# Mutating an antibody against a Deinococcus hydrolase

The starting design is an antibody Fv that sits across a mostly helical face of a predicted Zn-dependent hydrolase from Deinococcus. All structures and effects here are computed predictions, and real binding may differ.

Target: MGAGRELPEDYADILGVCDRLRQAQLTNAQTRWGSCTAGGVIRLHWALARAPREVAAYVSLHEAAHLLELNHSPRYWAHVTCHMPDHARWRGWLREHGPGLGRL

Starting design: VH: EVQLVESGGGLVQPGGSLRLSCAASGFTLSKYPISWVRQAPGKGLEWVSVIGIFDNTYYADSVKGRFTISRHNSKNTLYLQMNSLRAEDTAVYYCARFYLLNEVWGQGTTVTVSS VL: DIVMTQSPSFLSASVGDRVTITCRASQGDSYNLAWYQQKPGKAPKLLIYANSALASGVPSRFSGSGSGTEFTLTISSLQPEDFATYYCQQYSSSGSVTFGQGTKLEIK

The predicted pose of the binder on its target:
């Protein structure tokens, strides 16, 4: 199962930036579903394991695209869109159902 | 070298069926969304269908219910099953990987639907 | 679904001319508009993505601009190899793809 760690590595491979991905980790941060540091550390919230695979993939792609584009520029979003054209659906799913994933 | 090669086009009567293939080489097809795009003679480009990396599929309204996109991962091949064909389905059919760093299109395969 | 309308549908121009083609979208996503060039018998070639970003290997005489629902492709000094049909393209939020109807560019 690649929902936690393997999905960021898969997207770094797809985006041609494996050399920029230093580490993929799980997090319990309550303020966001994922992060990417300038040093190439991607963190995904553990609760994504309870979400649809597409949602975990969306968060992984969202963070891995920062290995190409630091800012949420049009170029950044073009990369996200071409690899997951329906990403807005999964972002919407997180907005609606995300608060419930961390319970219990 | 990254490449897509379509095949399976031909002449078919209205109401008939045809299966197109798109063989990928130089990359793992299942790691990318792959689309079928068609172009009728003398007309513009029309997107037909896409399959995502989790086998989620989407179709243009003009083909919904008649066409099925699928993928065989061990053969690294994409398919388009076309049923209940109509004259307006006559076109060159391309498969395409819309990847901004290296976008790839096939050469196309021609489908003609005529009585 | 997004409807993409290009104007003009047909354009005749001379080598060296500055050419503009307009694309209007029925709904806007200002960061994922692309432009394609297609020559007869060939697959389309990506020119511009993300409204204005030049694709790899594309000559700098091509430029894109616009946001919201109005976009333009500009060729600053038309060359003989630029005779082709040009398409704008955008993704919908559902993941479907829409092309404009095309603009055929011919040299006088």
């Amino acid at each position: 199962m690649g929902a936690g760690r393997e999905l960021p590595e898969d997207y770094a491979d797809i985006l041609g930036v494996c050399d920029r991905l230093r580490q993929a980790q799980l997090t319990n941060a309550q303020t966001r579903w994922g992060s990417c540091t300038a040093g190439g550390v991607i963190r995904l919230h553990w609760a994504l394991a309870r979400a649809p695979r597409e949602v975990a993939a969306y968060v992984s792609l969202h963070e891995a695209a920062h290995l190409l584009e630091l800012n949420h520029s049009p170029r950044y979003w073009a990369h996200v869109t071409c690899h997951m054209p329906d990403h807005a659906r999964w972002r919407g799913w997180l907005r609606e159902h995300g608060p419930g994933l961390g319970r219990l | 070298e990254v490449q897509l090669v379509e095949s399976g086009g031909g002449l078919v009567q209205p109401g008939g069926s045809l299966r197109l293939s798109c063989a990928a080489s130089g990359f793992t097809l299942s790691k990318y969304p792959i689309s079928w795009v068609r172009q009728a003679p003398g007309k513009g480009l029309e997107w037909v269908s896409v399959i995502g990396i989790f086998d989620n599929t989407y179709y243009a309204d003009s083909v919904k219910g008649r066409f099925t996109i699928s993928r065989h991962n061990s053969k690294n091949t994409l398919y388009l099953q076309m049923n209940s064909l109509r004259a307006e389905d006559t076109a060159v059919y391309y498969c395409a990987r819309f990847y901004l760093l290296n976008e790839v299109w096939g050469q196309g395969t021609t489908v003609t639907v005529s009585s | 679904d997004i409807v993409m309308t290009q104007s003009p549908s047909f354009l005749s121009a001379s080598v060296g001319d500055r050419v503009t083609i307009t694309c209007r979208a029925s709904q806007g996503d200002s960061y994922n508009l692309a432009w394609y060039q297609q020559k007869p018998g060939k697959a389309p070639k990506l020119l511009i993505y993300a409204n204005s970003a030049l694709a790899s290997g594309v000559p700098s005489r091509f430029s894109g601009s616009g946001s919201g629902t109005e976009f333009t492709l500009t060729i600053s000094s038309l060359q003989p190899e630029d005779f082709a049909t040009y398409y704008c393209q955008q993704y919908s939020s559902s993941g479907s793809v829409t092309f404009g109807q095309g603009t055929k560019l011919e040299i006088k």

Binder residues carry HC (heavy chain) or LC (light chain); unprefixed residues are the target's. Numbering is sequential along each chain.

The HC loops cover Asp13 to Leu15, the helix around Arg53, and much of Ala78 to Asp86. The LC lies alongside, around Pro74, Arg75 and Thr81. This design is the current lead until another beats it.

## Trial 1: HC I53R, LC Y31R

HC Ile53 grazes Tyr11, while LC Tyr31 rests against Pro74 and Trp77. For this binder, making both arginine is predicted to help binding, and both mutations stay. HC Arg53 forms a salt bridge with Asp10, as does HC Lys31. Those charge pairs probably outweigh the packing lost by LC Arg31.

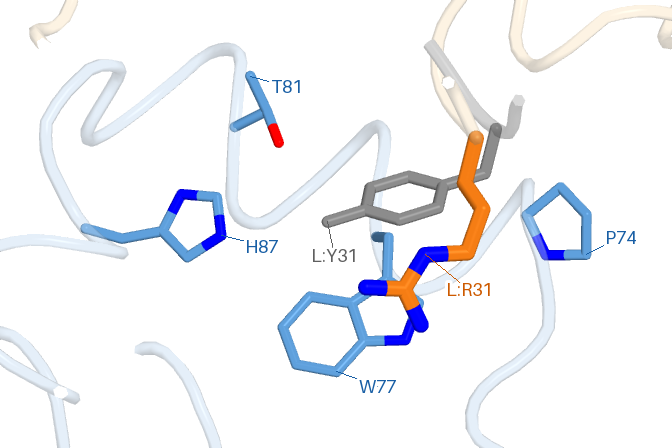
LC Y31R near Pro74 and Trp77, with the old side chain gray, the new orange and target residues blue. These views use one predicted model apiece and draw its polar contacts as dashes; the discussion ignores those that don't recur across predictions.

## Trial 2: HC F98L, HC L100P

HC Phe98 brushes Cys82, and HC Leu100 covers Ala78, His79 and Cys82. What the pair does is reduce predicted binding, so it is dropped. HC Leu98 changes little, but HC Pro100 reaches only Cys82, and HC Tyr99 loses its hydrogen bond to Ile14. Proline may distort the loop.

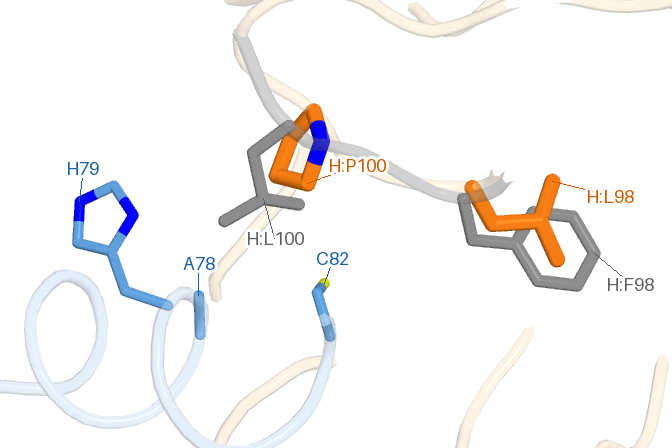
HC L100P and F98L beside Ala78, His79 and Cys82.

## Trial 3: HC P33T, HC Y99F

HC Pro33 lies against His83 and Pro85; HC Tyr99 touches His83 and hydrogen-bonds to the Ile14 backbone. In the model, this mutant looks like a big step backward. HC Thr33 gains a bond to the His83 backbone, while HC Phe99, lacking a hydroxyl, loses the one to Ile14. Either mutation could be responsible.

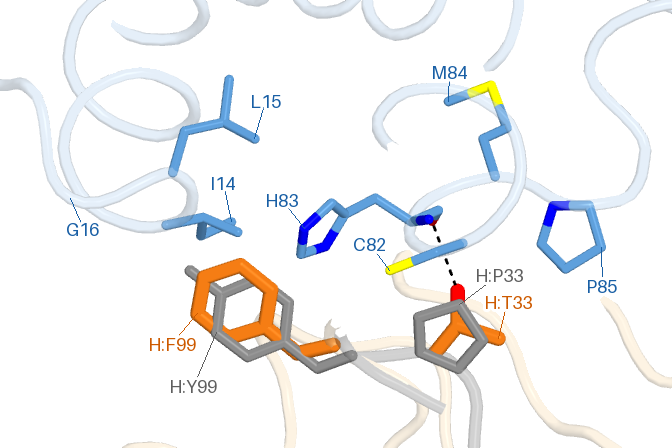
HC Y99F and P33T among Ile14, His83 and Pro85.

## Trial 4: HC N56L, HC L101I, LC R31L

HC Asn56 hydrogen-bonds to Asp86, HC Leu101 meets His79, and LC Arg31 skims Pro74. Against the current lead, the variant loses heavily on predicted affinity. HC Leu56 shifts to Trp90, and HC Tyr58 loses a hydrogen bond to Arg89. The other mutated positions keep their contacts, making lost polar bonds a plausible cause.

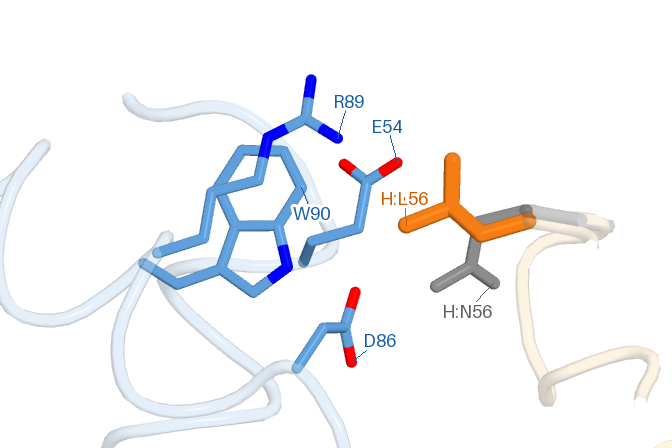
HC N56L near Asp86, Arg89 and Trp90.

## Trial 5: HC G52Y, LC Y91F

HC Gly52 has no lasting contact, while LC Tyr91 touches Thr81 and Pro85. For this binder, the two mutations help modelled binding and join the lead. HC Tyr52 lays its ring against His83 and Pro85, and LC Phe91 moves onto Cys82, probably burying more nonpolar surface.

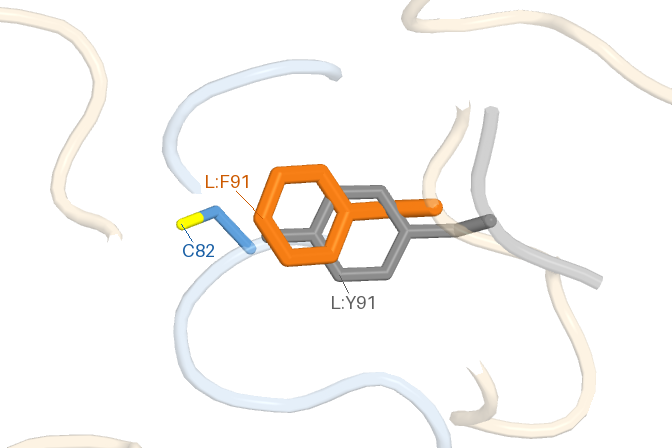
LC Y91F beside Cys82, with the old binder overlaid on the new pose.

## Trial 6: HC Y52I, HC Y99L

HC Tyr52 covers His83 and Pro85; HC Tyr99 now hydrogen-bonds to His79 and the Leu15 backbone. What these swaps do, basically, is leave predicted binding unchanged, so the lead stands. HC Ile52 meets Pro85 and Asp86, and HC Leu99 meets Cys82 and His83. New hydrogen bonds from HC Asn56 and HC Tyr58 may offset those lost.

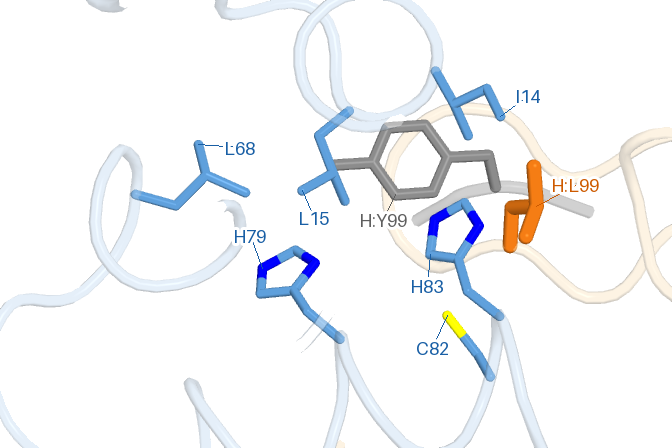
HC Y99L among Leu15, His79 and His83.

## Trial 7: HC K31W, HC Y99S, HC N102R

HC Lys31 pairs with Asp10, HC Tyr99 sits among Leu15, His79 and His83, and HC Asn102 has no regular partner. The mutant looks like a computed improvement and becomes the lead.

HC Trp31 spreads across Glu6, Asp10, Tyr11 and Ile14, while HC Arg53 switches to Glu6. HC Ser99 hydrogen-bonds to His83, and HC Arg102 to the backbone of Asp13 and Ile14. The wider coverage likely helps, though no single mutation can claim the credit.

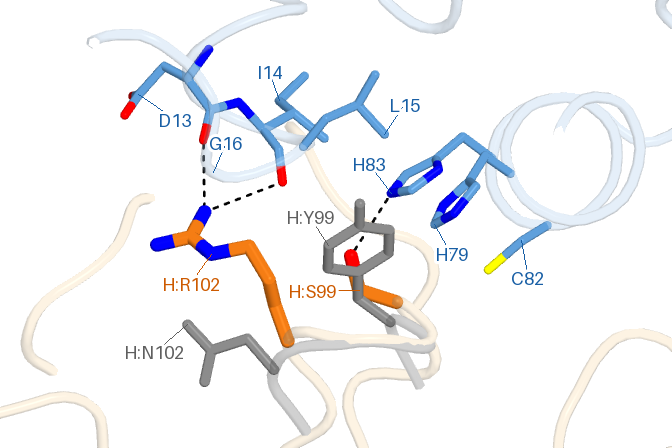
HC Y99S and N102R near Asp13, Ile14 and His83.

## Trial 8: HC R102F, LC A50L, LC F91M

HC Arg102 holds the backbone at Asp13 and Ile14, LC Ala50 touches Arg75, and LC Phe91 touches Cys82. Against the current lead, this variant loses badly on expected affinity. Both LC replacements keep their partners, but HC Phe102 retains only Gly16. Its ring cannot replace arginine's hydrogen bonds, which probably contributes.

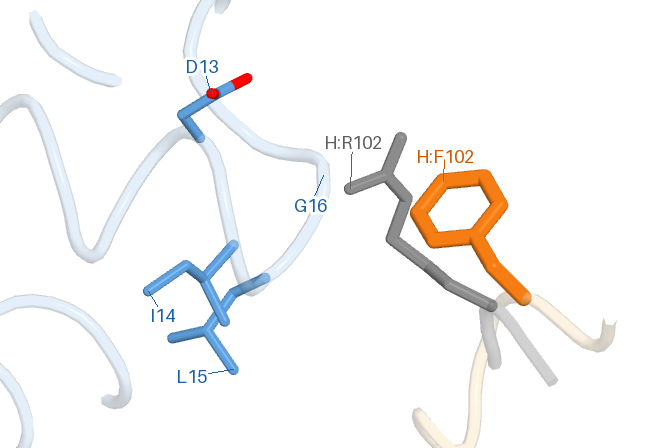
HC R102F along Asp13 to Gly16.

## Trial 9: HC F54V, HC S99A, HC L100S

HC Phe54 contacts Glu6, Arg53, Glu54 and Ala57; HC Ser99 bonds to His83; HC Leu100 spans Ala78, His79 and Cys82. For this binder, shrinking all three is predicted to hinder binding severely. HC Val54 loses Glu6 and Ala57, HC Ala99 loses the bond, and HC Ser100 trades its packing for a hydrogen bond to His79. The interface is likely underfilled.

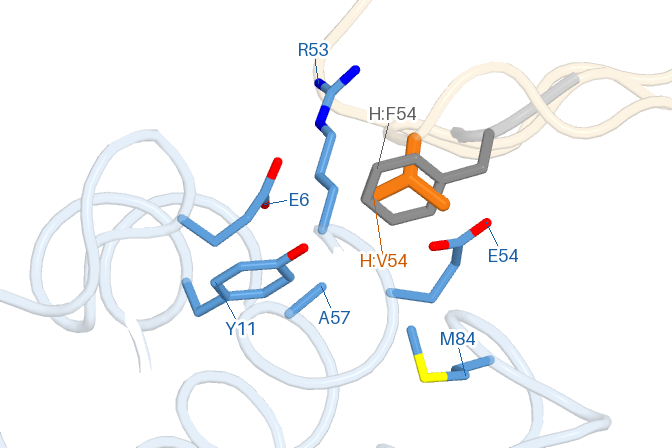
HC F54V facing Arg53, Glu54 and Ala57.

## Trial 10: LC S30G, LC R31Y

Neither LC Ser30 nor LC Arg31 consistently reaches the target. Honestly, the modelled mutant looks like a wash, and it is not kept. LC Tyr31 touches Trp77 and Thr81, apparently to little benefit.

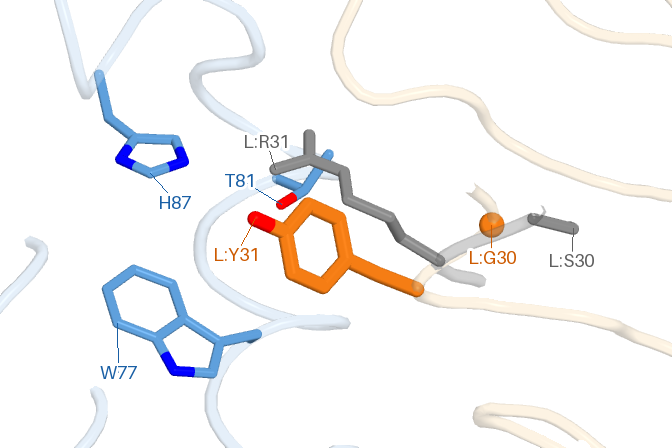
LC R31Y and S30G near Trp77 and Thr81.

## Trial 11: HC W31K, HC R53Y, LC S96P

HC Trp31 covers the Tyr11 patch, HC Arg53 pairs with Glu6, and LC Ser96 lacks a stable contact. What this trio does is sharply reduce predicted binding. HC Lys31 and HC Tyr53 both bond to Asp10, and LC Pro96 meets Pro85. These seem poor compensation for the broad tryptophan ring and the Glu6 salt bridge.

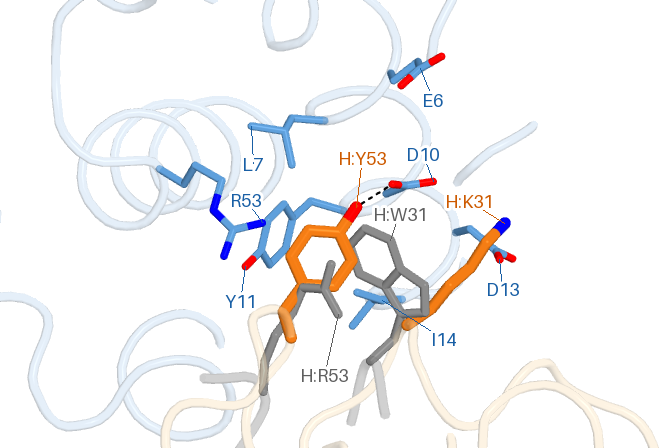
HC W31K and R53Y around Glu6, Asp10 and Tyr11.

## Trial 12: HC Y32R, HC L100Y, LC Y49L

HC Tyr32 touches Ile14, while HC Leu100 and LC Tyr49 share Ala78 and His79. The mutant looks like a major predicted setback. HC Arg32 gains a salt bridge to Asp13, but HC Tyr100 and LC Leu49 both let go of His79. A looser fit on that helix may outweigh the gain.

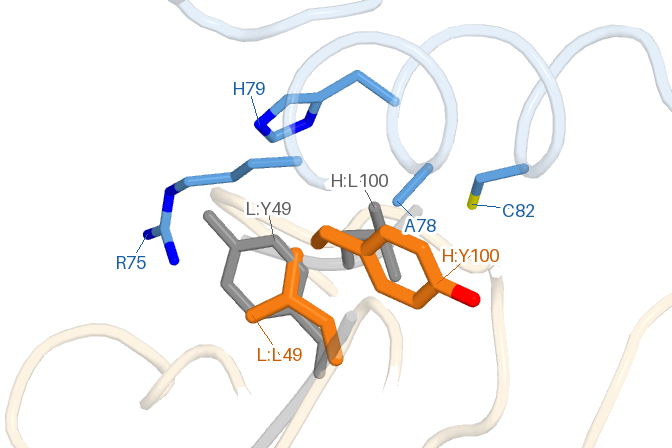
HC L100Y and LC Y49L beside Ala78 and His79.

## Trial 13: HC Y52Q, HC F98L, LC S93N

HC Tyr52 leans on Pro85, which LC Ser93 grazes, and HC Phe98 brushes Cys82. Against the current lead, the variant loses on computed affinity. HC Gln52 keeps Pro85 and adds a hydrogen bond to Asp86, while the other two had little to lose. These contacts do not explain the drop.

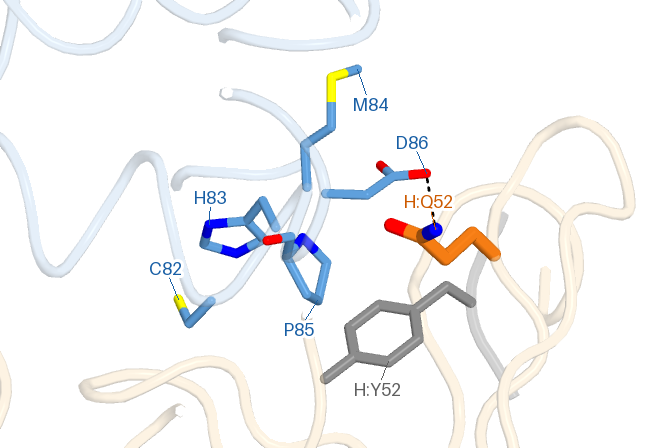
HC Y52Q near Pro85 and Asp86.

## Trial 14: HC R53G, LC Y49M

HC Arg53 pairs with Glu6, and LC Tyr49 borders Ala78 and His79. For this binder, the pair greatly hinders modelled binding. LC Met49 touches Arg75 and His79, and HC Gly53 offers only a backbone bond to Arg5. HC Trp31 and HC Phe54 also lose Glu6, suggesting the salt bridge holds that loop in place.

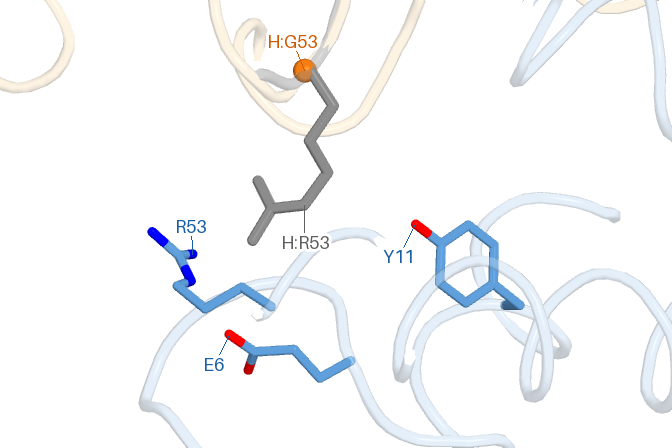
HC R53G near Glu6, Tyr11 and the target's Arg53.

## Trial 15: HC R53I, HC S99Y

These mutations restore the starting residues at HC Arg53, bonded to Glu6, and HC Ser99, bonded to His83. What they do is cut expected binding steeply. HC Ile53 meets Tyr11 and HC Tyr99 bonds to the Leu15 backbone, but HC Trp31 again slips off Glu6 and Tyr11. The missing arginine is a likely contributor.

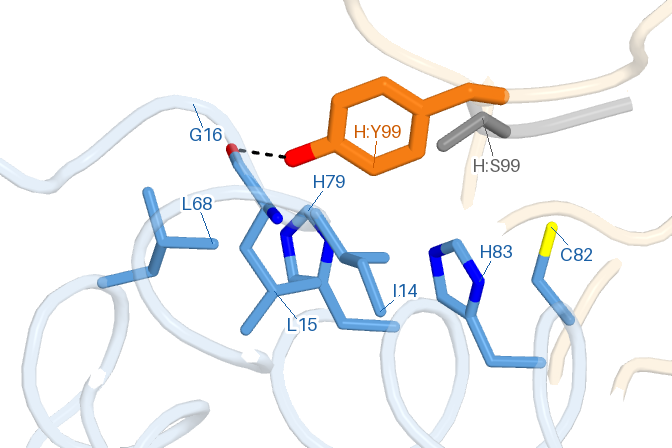
HC S99Y among Leu15, His79 and His83.

## Trial 16: HC W31N, HC S99V

HC Trp31 stretches from Glu6 to Ile14, and HC Ser99 bonds to His83. This mutant looks like a step backward in the prediction. HC Asn31 keeps only Ile14, and HC Val99 touches His83 without a hydrogen bond. Both losses could matter.

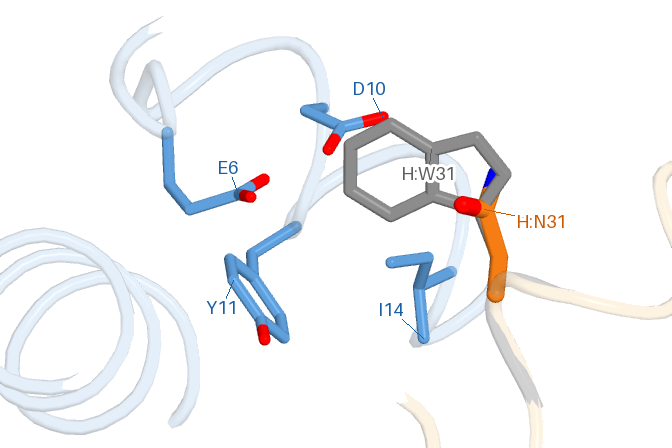
HC W31N facing Glu6, Asp10, Tyr11 and Ile14.

## Trial 17: LC R31Y, LC S52D, LC V97W

LC Arg31, LC Ser52 and LC Val97 all lack persistent target contacts. Against the current lead, this variant wins on predicted affinity and is kept. LC Asp52 forms a salt bridge with Arg75, and LC Trp97 reaches Cys82. They are likelier contributors than LC Tyr31, which finds no steady partner.

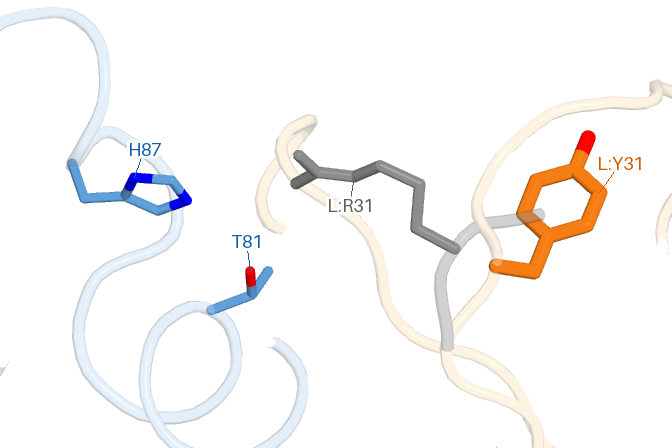
LC R31Y near Thr81 and His87.

## The resulting design

Trial 17 gives the best design, predicted to bind far better than the start. It carries HC K31W, G52Y, I53R, Y99S and N102R, plus LC S52D, Y91F and V97W. LC position 31 is back to tyrosine.

Final design: VH: EVQLVESGGGLVQPGGSLRLSCAASGFTLSWYPISWVRQAPGKGLEWVSVIYRFDNTYYADSVKGRFTISRHNSKNTLYLQMNSLRAEDTAVYYCARFSLLREVWGQGTTVTVSS VL: DIVMTQSPSFLSASVGDRVTITCRASQGDSYNLAWYQQKPGKAPKLLIYANDALASGVPSRFSGSGSGTEFTLTISSLQPEDFATYYCQQFSSSGSWTFGQGTKLEIK

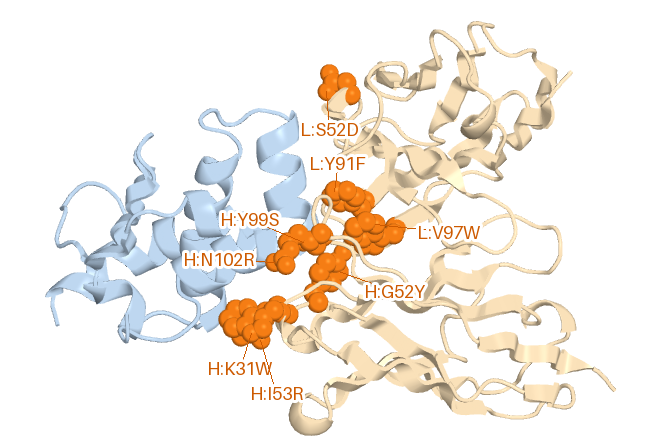
The final complex, with the target pale blue, the binder pale orange and side chains that differ from the start as orange spheres.

## What this target wants

Because the mutations come in groups, preferences at single positions are inferences. Along the acidic stretch from Glu6 to Asp13, the predictions favor a broad aromatic at HC 31, with arginines at HC 53 for Glu6 and HC 102 for Asp13.

From Ala78 to Pro85, they favor nonpolar coverage: leucine at HC 100 and rings at HC 52, LC 91 and LC 97, with a small hydrogen-bonding serine at HC 99. HC Phe54 suits the helix around Ala57, and an acid at LC 52 complements Arg75.

The predictions disfavor combinations that remove either arginine, shrink HC Trp31 or HC Phe54, or replace HC Leu100, even when new polar bonds form elsewhere.